A helical minibinder against a Frankia DUF222 protein

The starting design is a 90-residue minibinder that lays its first and third helices against a largely helical surface of a DUF222 domain-containing protein from Frankia.

Target sequence: MATEGDRTEALRASLVPAYKRGIPHAADLASNGEVRPLLDLLVPADGRASEHQRARTAHRMIVTAVDALTSPRADAAAIMLGLVSAPPGRDRGITARKEAAAQQHGISADWFTRSELEPMTLALAMELDQQLRRTEGRTVTDPYRYRDPSTLPPPPPATSFRPRPAAMPPPPPAVPIPPRRRPPAEQS

Starting binder sequence: SEEGDSPEERERRRRRLLRFARQLYRSLLRRLAKRGQATPELRRKLRREYEAYVAAQDAGAPPTMERFDAWWRRLLRLVEESEERARRAR

In silico complex, binder last:
């Protein structure tokens, strides 16, 4: 009972390190120790699912949470988490991602960081907590945990002004391809 | 989603947003005090806005991110106005 707000706050705090490098692929949740608390909160280790399976599930939950936000916040969140596709060989650093996210709101990167980043992160945490509550209610009698669309919160109704061309769904899980981080594809 | 919430889910969300509002408000006051920017006038304005948000939630205003965001931006605007006034006084 006293833990309801605690989980939302833990999710919020655990999301912040993900902005540093982004999580463009599910494997990033497995390989980056700074985001391990986020992975553990979303998909606790239970001895059954591999780390790669856990990372795929968690990444899909995060993508779903981003899609549940309204624009321009949804687009800014996708940019900050590195979920927007970049041309091959071009990954954006955090500074470029802040600039691009701020552009979604029509504000400076500094003002975005001071005024929008915290509320955005809270909104993500609240969506993730809601997904966890729905999953807990549906999986009490199911011995297997998996990605069943009926156990995740439905995505928000699609809006015609919020296209997500390549950030969703996430790429294949834990790829053998090295997790290469490249410069941003373009200046925003 | 917020549209499908039961009354229990809505009140749970209200409690979470109120807790977060308190945390942000107290953190902002601490930061301003450390920087020597927490004048009595600014502190009164920030408290008034915080208390108005809490009172609206207690009176049943929808516990939405939109209302929380509007409140937070009002606090930040008050801080910026205070910083500009202090800069001109120098």
């Amino acid at each position: 009972m006293a833990t309801e707000g605690d989980r939302t706050e833990a999710l919020r705090a655990s999301l912040v390190p993900a902005y540093k490098r982004g999580i463009p692929h599910a494997a990033d949740l497995a390989s980056n120790g700074e985001v391990r608390p986020l992975l553990d909160l979303l998909v606790p280790a239970d001895g059954r699912a591999s780390e790669h399976q856990r990372a795929r599930t968690a990444h899909r939950m995060i993508v779903t949470a981003v899609d549940a936000l309204t624009s321009p916040r949804a687009d800014a969140a996708a940019i900050m988490l590195g979920l927007v596709s970049a041309p091959p060989g071009r990954d954006r650093g955090i500074t470029a991602r802040k600039e691009a996210a701020a552009q979604q709101h029509g504000i400076s990167a500094d003002w975005f960081t001071r005024s929008e980043l915290e509320p955005m992160t809270l909104a993500l945490a609240m969506e993730l907590d809601q997904q966890l509550r729905r999953t807990e209610g549906r999986t009490v009698t199911d011995p297997y945990r998996y990605r069943d669309p009926s156990t995740l919160p439905p995505p928000p109704p699609a809006t015609s002004f919020r296209p997500r061309p390549a950030a969703m769904p996430p790429p294949p899980p834990a790829v053998p391809i090295p997790p290469r981080r490249r410069p941003p594809a373009e200046q925003s | 989603s917020e549209e499908g919430d039961s009354p229990e889910e809505r009140e749970r969300r209200r409690r979470r947003l109120l807790r977060f509002a308190r945390q942000l408000y107290r953190s902002l006051l601490r930061r301003l005090a450390k920087r020597g920017q927490a004048t009595p006038e600014l502190r009164r304005k920030l408290r008034r806005e915080y208390e108005a948000y809490v009172a609206a939630q207690d009176a049943g205003a929808p516990p939405t991110m939109e209302r929380f965001d509007a409140w937070w931006r009002r606090l930040l605007r008050l801080v910026e106005e205070s910083e500009e006034r202090a800069r001109r006084a120098r």

The binder's first helix sets F20 against target R12 and L122, and R13 and L17 against target M126. Its third helix covers target W111, S115, P119 and L122, mostly with nonpolar side chains. All structures and outcomes here are computed predictions rather than measurements, and real binding may differ. Each trial edits the incumbent, the best design so far, and is compared with it.

The first trial, R12L, replaces a first-helix arginine that forms a salt bridge with target E4 but also lies near the positive charge of target R133. The variant ranks level with the incumbent and is not kept. The binder shifts, and the leucine finds no lasting partner. Losing an attraction and a repulsion together may roughly cancel.

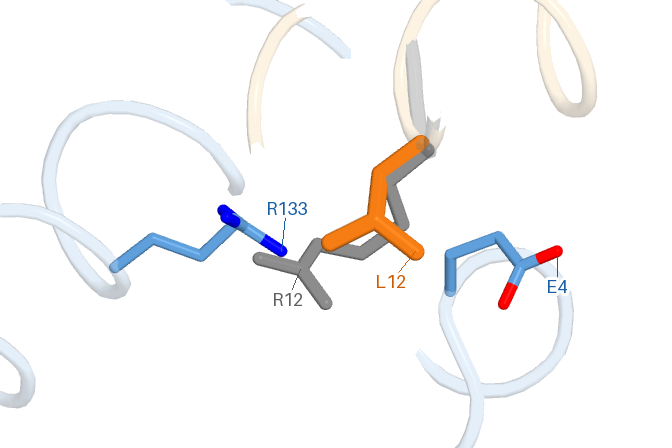
R12L near target E4 and R133, with the old binder laid onto the new pose, the old side chain gray, the new one orange and target residues blue. The close-ups each come from a single predicted structure, whose polar contacts are dashed; the text counts only contacts that most of the models share.

F20R puts a charged side chain in place of the first-helix ring that rests on target R12 and L122. It is inferior by the score and is dropped. The binder can no longer be placed reliably, so its contacts are unknown. Arginine probably suits neither the nonpolar leucine nor the like-charged arginine across the interface.

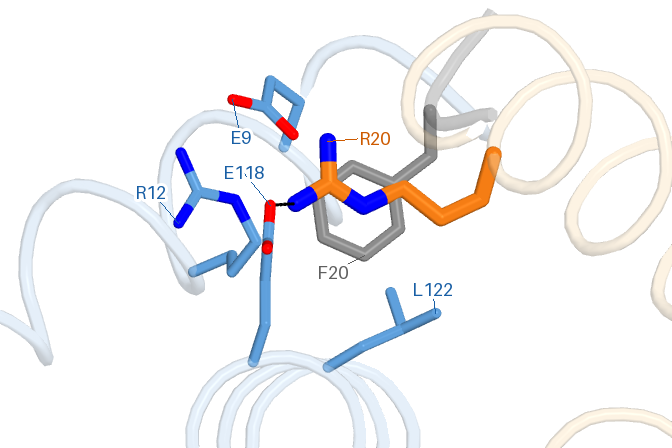
F20R with target E9, R12, E118 and L122.

On the third helix, W72I exchanges the tryptophan lying against target P119 for a smaller, branched residue. The variant ranks lower, and its position on the target is uncertain. Aromatic faces often stack well on proline rings, a fit that isoleucine presumably cannot reproduce.

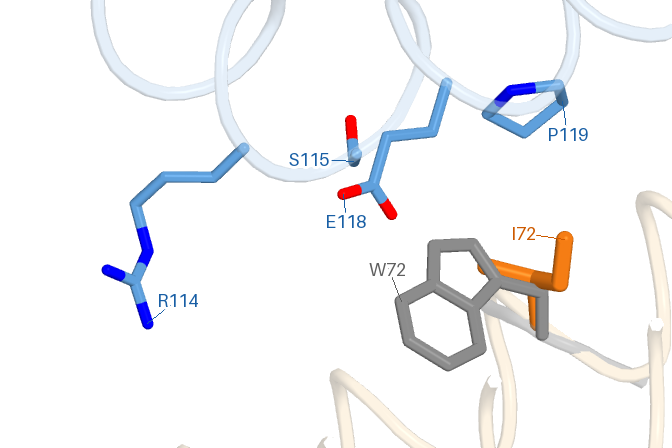
W72I, laid onto the earlier design's pose, with target R114, S115, E118 and P119.

W72V tries valine at the same site over target P119. This edit is expected to reduce affinity, and the tryptophan stays. Again no dependable placement emerges. Together the two variants suggest that nonpolar character is insufficient here without the size or flat face of the ring.

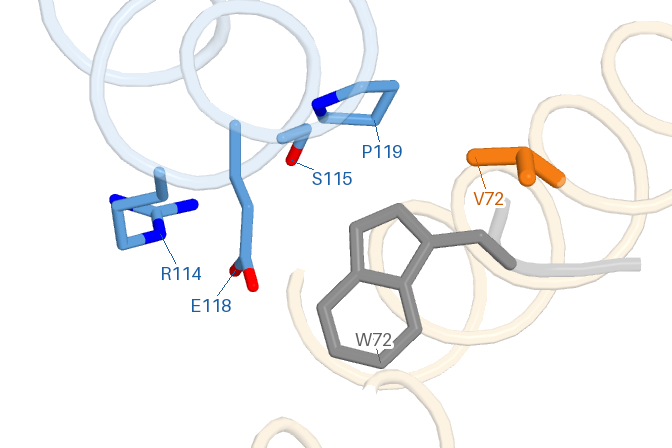
W72V with target R114, S115, E118 and P119.

R15H alters a first-helix arginine that only grazes E4, in a loop near the target's N-terminus. The ranking is essentially unchanged, and the starting design remains the incumbent. The histidine holds no persistent contact, while the binder settles differently and its F20 reaches target T8. So marginal an arginine probably has little to lose.

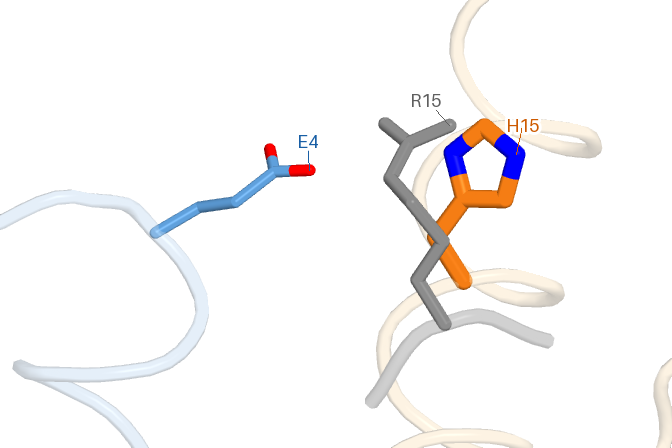
R15H beside target E4.

L24F enlarges a first-helix leucine that just reaches target E118. The variant is far superior by the score and becomes the incumbent. The new ring lies against target E118, P119 and L122. Elsewhere, binder F20 gains contact with target T8 and E9, and binder E83 pairs with target R114. The phenylalanine likely fills space that leucine leaves open, seating both helices more firmly.

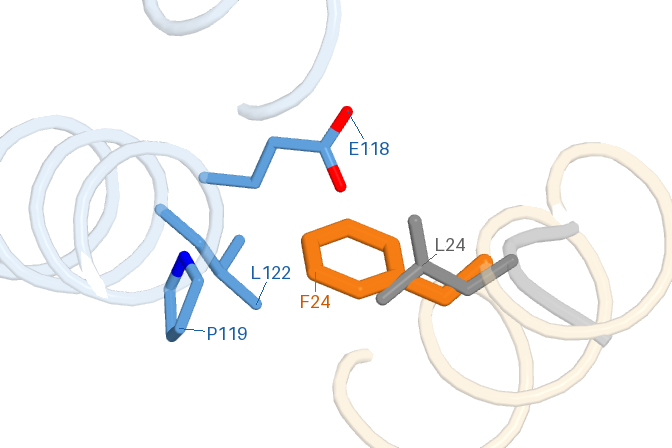
L24F with target E118, P119 and L122.

Farther along the first helix, R31N replaces an arginine that forms a salt bridge with target E118. It ranks lower and is set aside. Asparagine makes no consistent contact with the target, probably because it has neither the reach nor the charge to engage the glutamate.

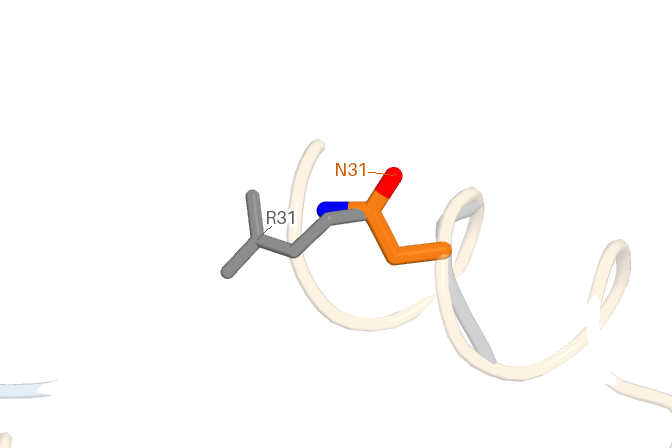
R31N, with the old binder laid onto the new pose and no target residue close enough to be drawn.

M65V shortens a third-helix methionine that spans target P119, L122 and A123 in the incumbent. The edit is expected to reduce affinity greatly and is rejected. Valine touches target A123 and M126 but gives up P119 and L122. The long, flexible methionine seems to reach into this nonpolar patch in a way that a short, branched residue cannot.

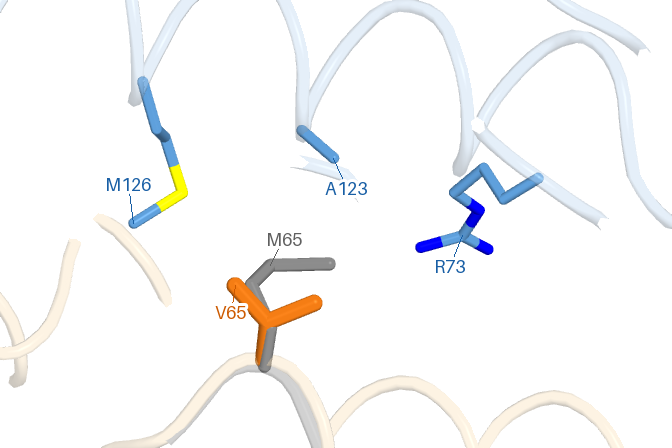
M65V with target R73, A123 and M126, the old binder laid onto the new pose.

L76K introduces a charge where a third-helix leucine sits against target W111 and S115. The variant ranks far lower, so leucine is retained. The binder moves, and the lysine lies along target R114 and S115, donating a hydrogen bond to the backbone of R114. That bond apparently cannot repay the lost nonpolar contact with the target tryptophan.

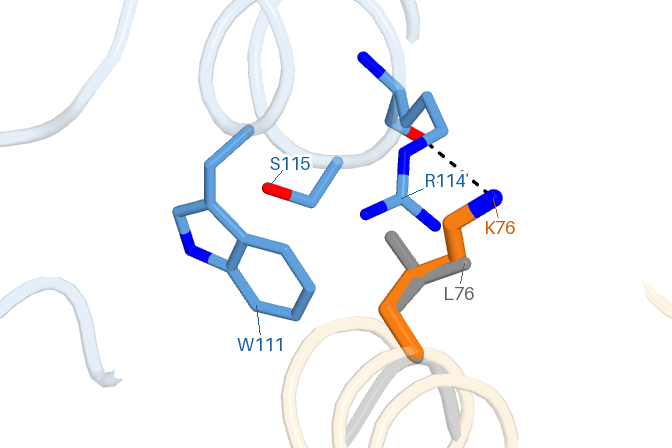
L76K with target W111, R114 and S115, the old binder laid onto the new pose.

D69L swaps the third-helix aspartate paired with target R73 for a nonpolar residue of similar shape. By the score it is far inferior, and the incumbent stands. Leucine contacts target R73 and P119 but cannot form the salt bridge. The likely cost is a target charge left without its partner, which added nonpolar contact does not offset.

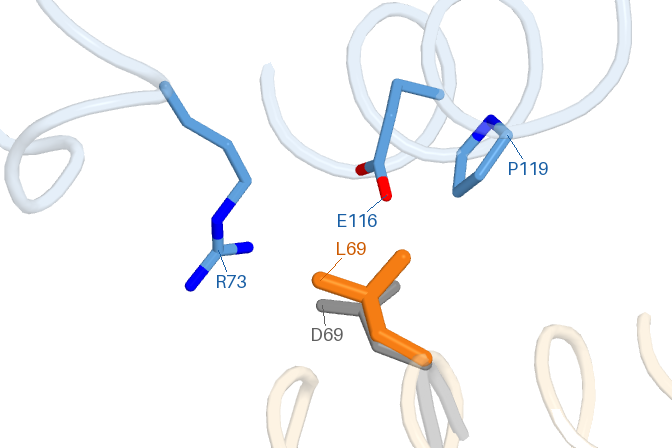
D69L with target R73, E116 and P119.

F24V puts a small side chain in place of the ring that meets target E118, P119 and L122. A large reduction in affinity is expected, and the edit is discarded. The prediction gives no trustworthy arrangement of the complex. Valine, smaller even than the original leucine, presumably leaves this space unfilled.

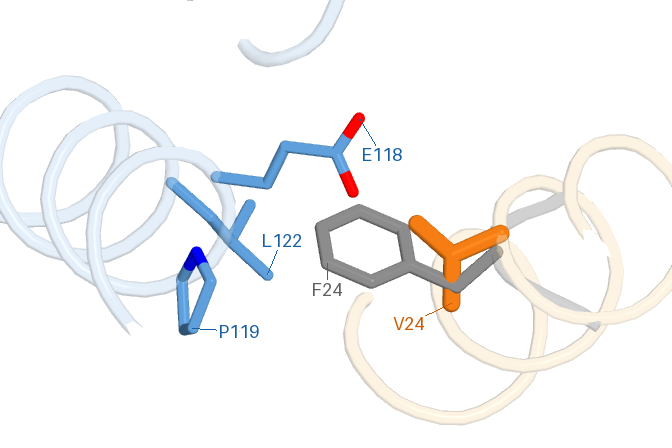
F24V, laid onto the earlier design's pose, with target E118, P119 and L122.

R15Y returns to binder R15, which has no stable target contact in the incumbent. The two designs rank about equally, and arginine stays. Tyrosine also remains unengaged, although the binder repositions and its Q23 gains a hydrogen bond to target E9. The position appears too peripheral to matter much.

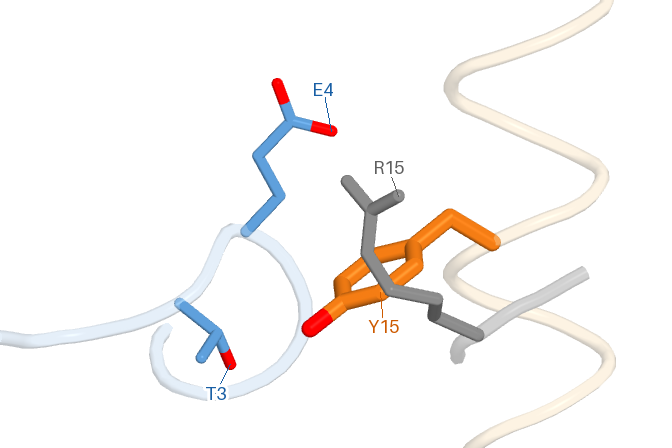
R15Y near target T3 and E4.

E80K reverses the charge of a third-helix glutamate that leans on target W111. The variant ranks higher and is carried forward, making L24F/E80K the incumbent. Lysine keeps the tryptophan contact, while on the first helix binder R19 takes over from binder R12 in lying against target E4. These contacts do not clearly explain the gain, though a carboxylate may be a poor neighbour for the electron-rich face of the ring.

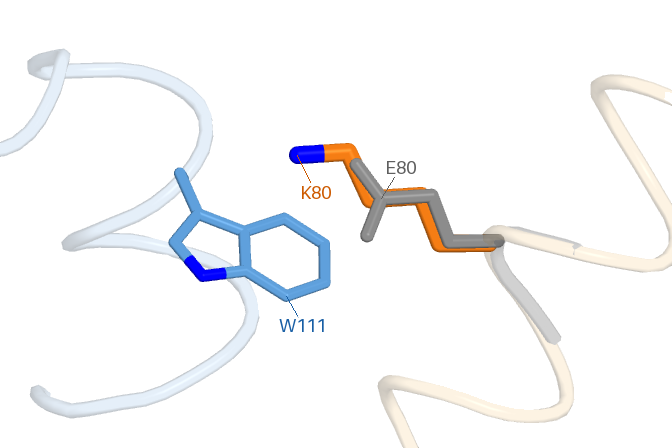
E80K beside target W111.

F24I places isoleucine where the phenylalanine covers target E118, P119 and L122. It is far inferior by the score and is not adopted. Isoleucine only brushes target E118 and P119. The binder is also displaced, and its R13, R16 and R19 lose contacts with target M126, T8 and E4, respectively. With leucine, valine and isoleucine all ranking well below phenylalanine, this site seems to need the reach and breadth of a ring.

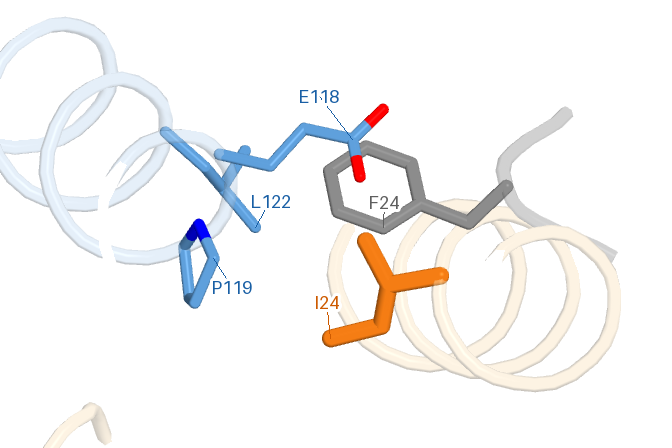
F24I with target E118, P119 and L122.

R16V removes a first-helix arginine that touches target G5, hydrogen-bonds to target T8 and forms a salt bridge with target D129, close to the like charge of target R133. The edit is expected to enhance affinity greatly and joins the incumbent. Valine itself only skims target E4, G5 and T8. However, binder R12 now lies against target E4 in a salt bridge, and binder R19 bonds to that glutamate's backbone. Binder R35 no longer sits near the like-charged target R114, while binder M65 loses contact with target M126. Removing a bulky cation plausibly eases crowding and repulsion, letting neighbouring arginines find better partners.

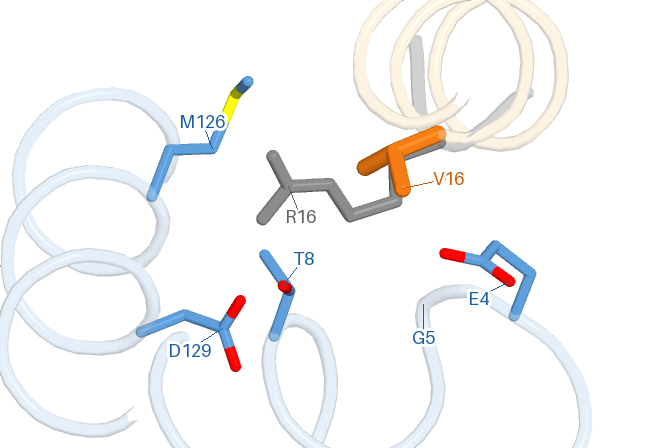
R16V with target E4, G5, T8, M126 and D129.

R15Y is tried again in this new setting, where binder R15 forms a salt bridge with target E4. The ranking hardly moves, and the edit is not kept. Tyrosine rests against target E4, binder R19 meets target D6, and binder R35 again approaches target R114. The exchange of an ion pair for surface contact appears to be roughly even.

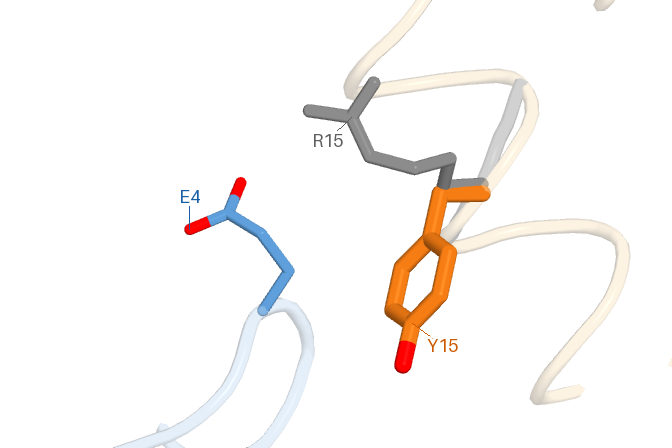
R15Y beside target E4.

K80A trims the lysine lying against target W111 to a methyl group. The variant is comparable by the score, so lysine remains. Alanine still touches the tryptophan. This suggests that the earlier gain at this position owes more to removing glutamate than to adding a positive charge.

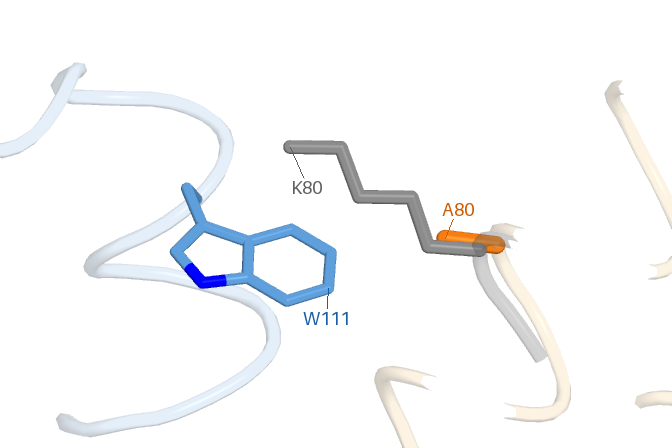
K80A beside target W111.

The best design of the series is R16V/L24F/E80K, which ranks far higher than the start and has a confidently predicted interface.

Final binder sequence: SEEGDSPEERERRRRVLLRFARQFYRSLLRRLAKRGQATPELRRKLRREYEAYVAAQDAGAPPTMERFDAWWRRLLRLVKESEERARRAR

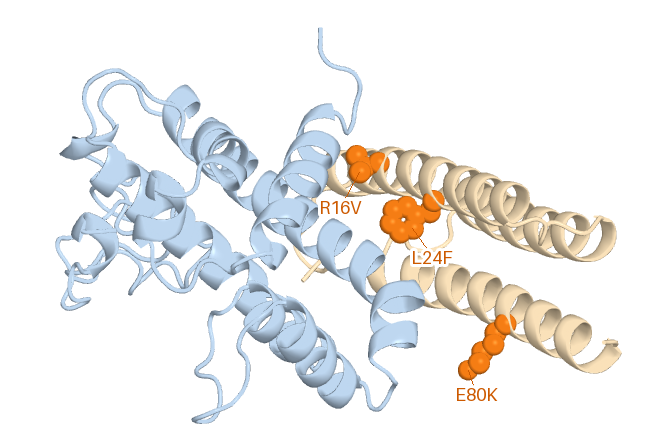
The final complex, with the target pale blue, the binder pale orange and the side chains changed by R16V/L24F/E80K as orange spheres.

The predictions favor a binder that covers the target surface around P119 and L122 with large nonpolar side chains: phenylalanine at binder position 24, tryptophan at 72 and methionine at 65. Smaller, branched residues rank lower at each. On either side, binder F20 and L76 extend this cover toward target T8 and W111, and a positive charge is best avoided at both. Around this core, the predictions favor keeping the salt bridges from binder R31 to target E118 and from binder D69 to target R73.

At the edges, they prefer valine to arginine at binder position 16, despite the arginine's polar contacts, and lysine or alanine to glutamate at 80. Binder position 15 tolerates the replacements tried, as does 12 in the starting design. Overall, the modelled target favors a well-filled aromatic and nonpolar core, flanked by charges that meet opposite partners without crowding like ones.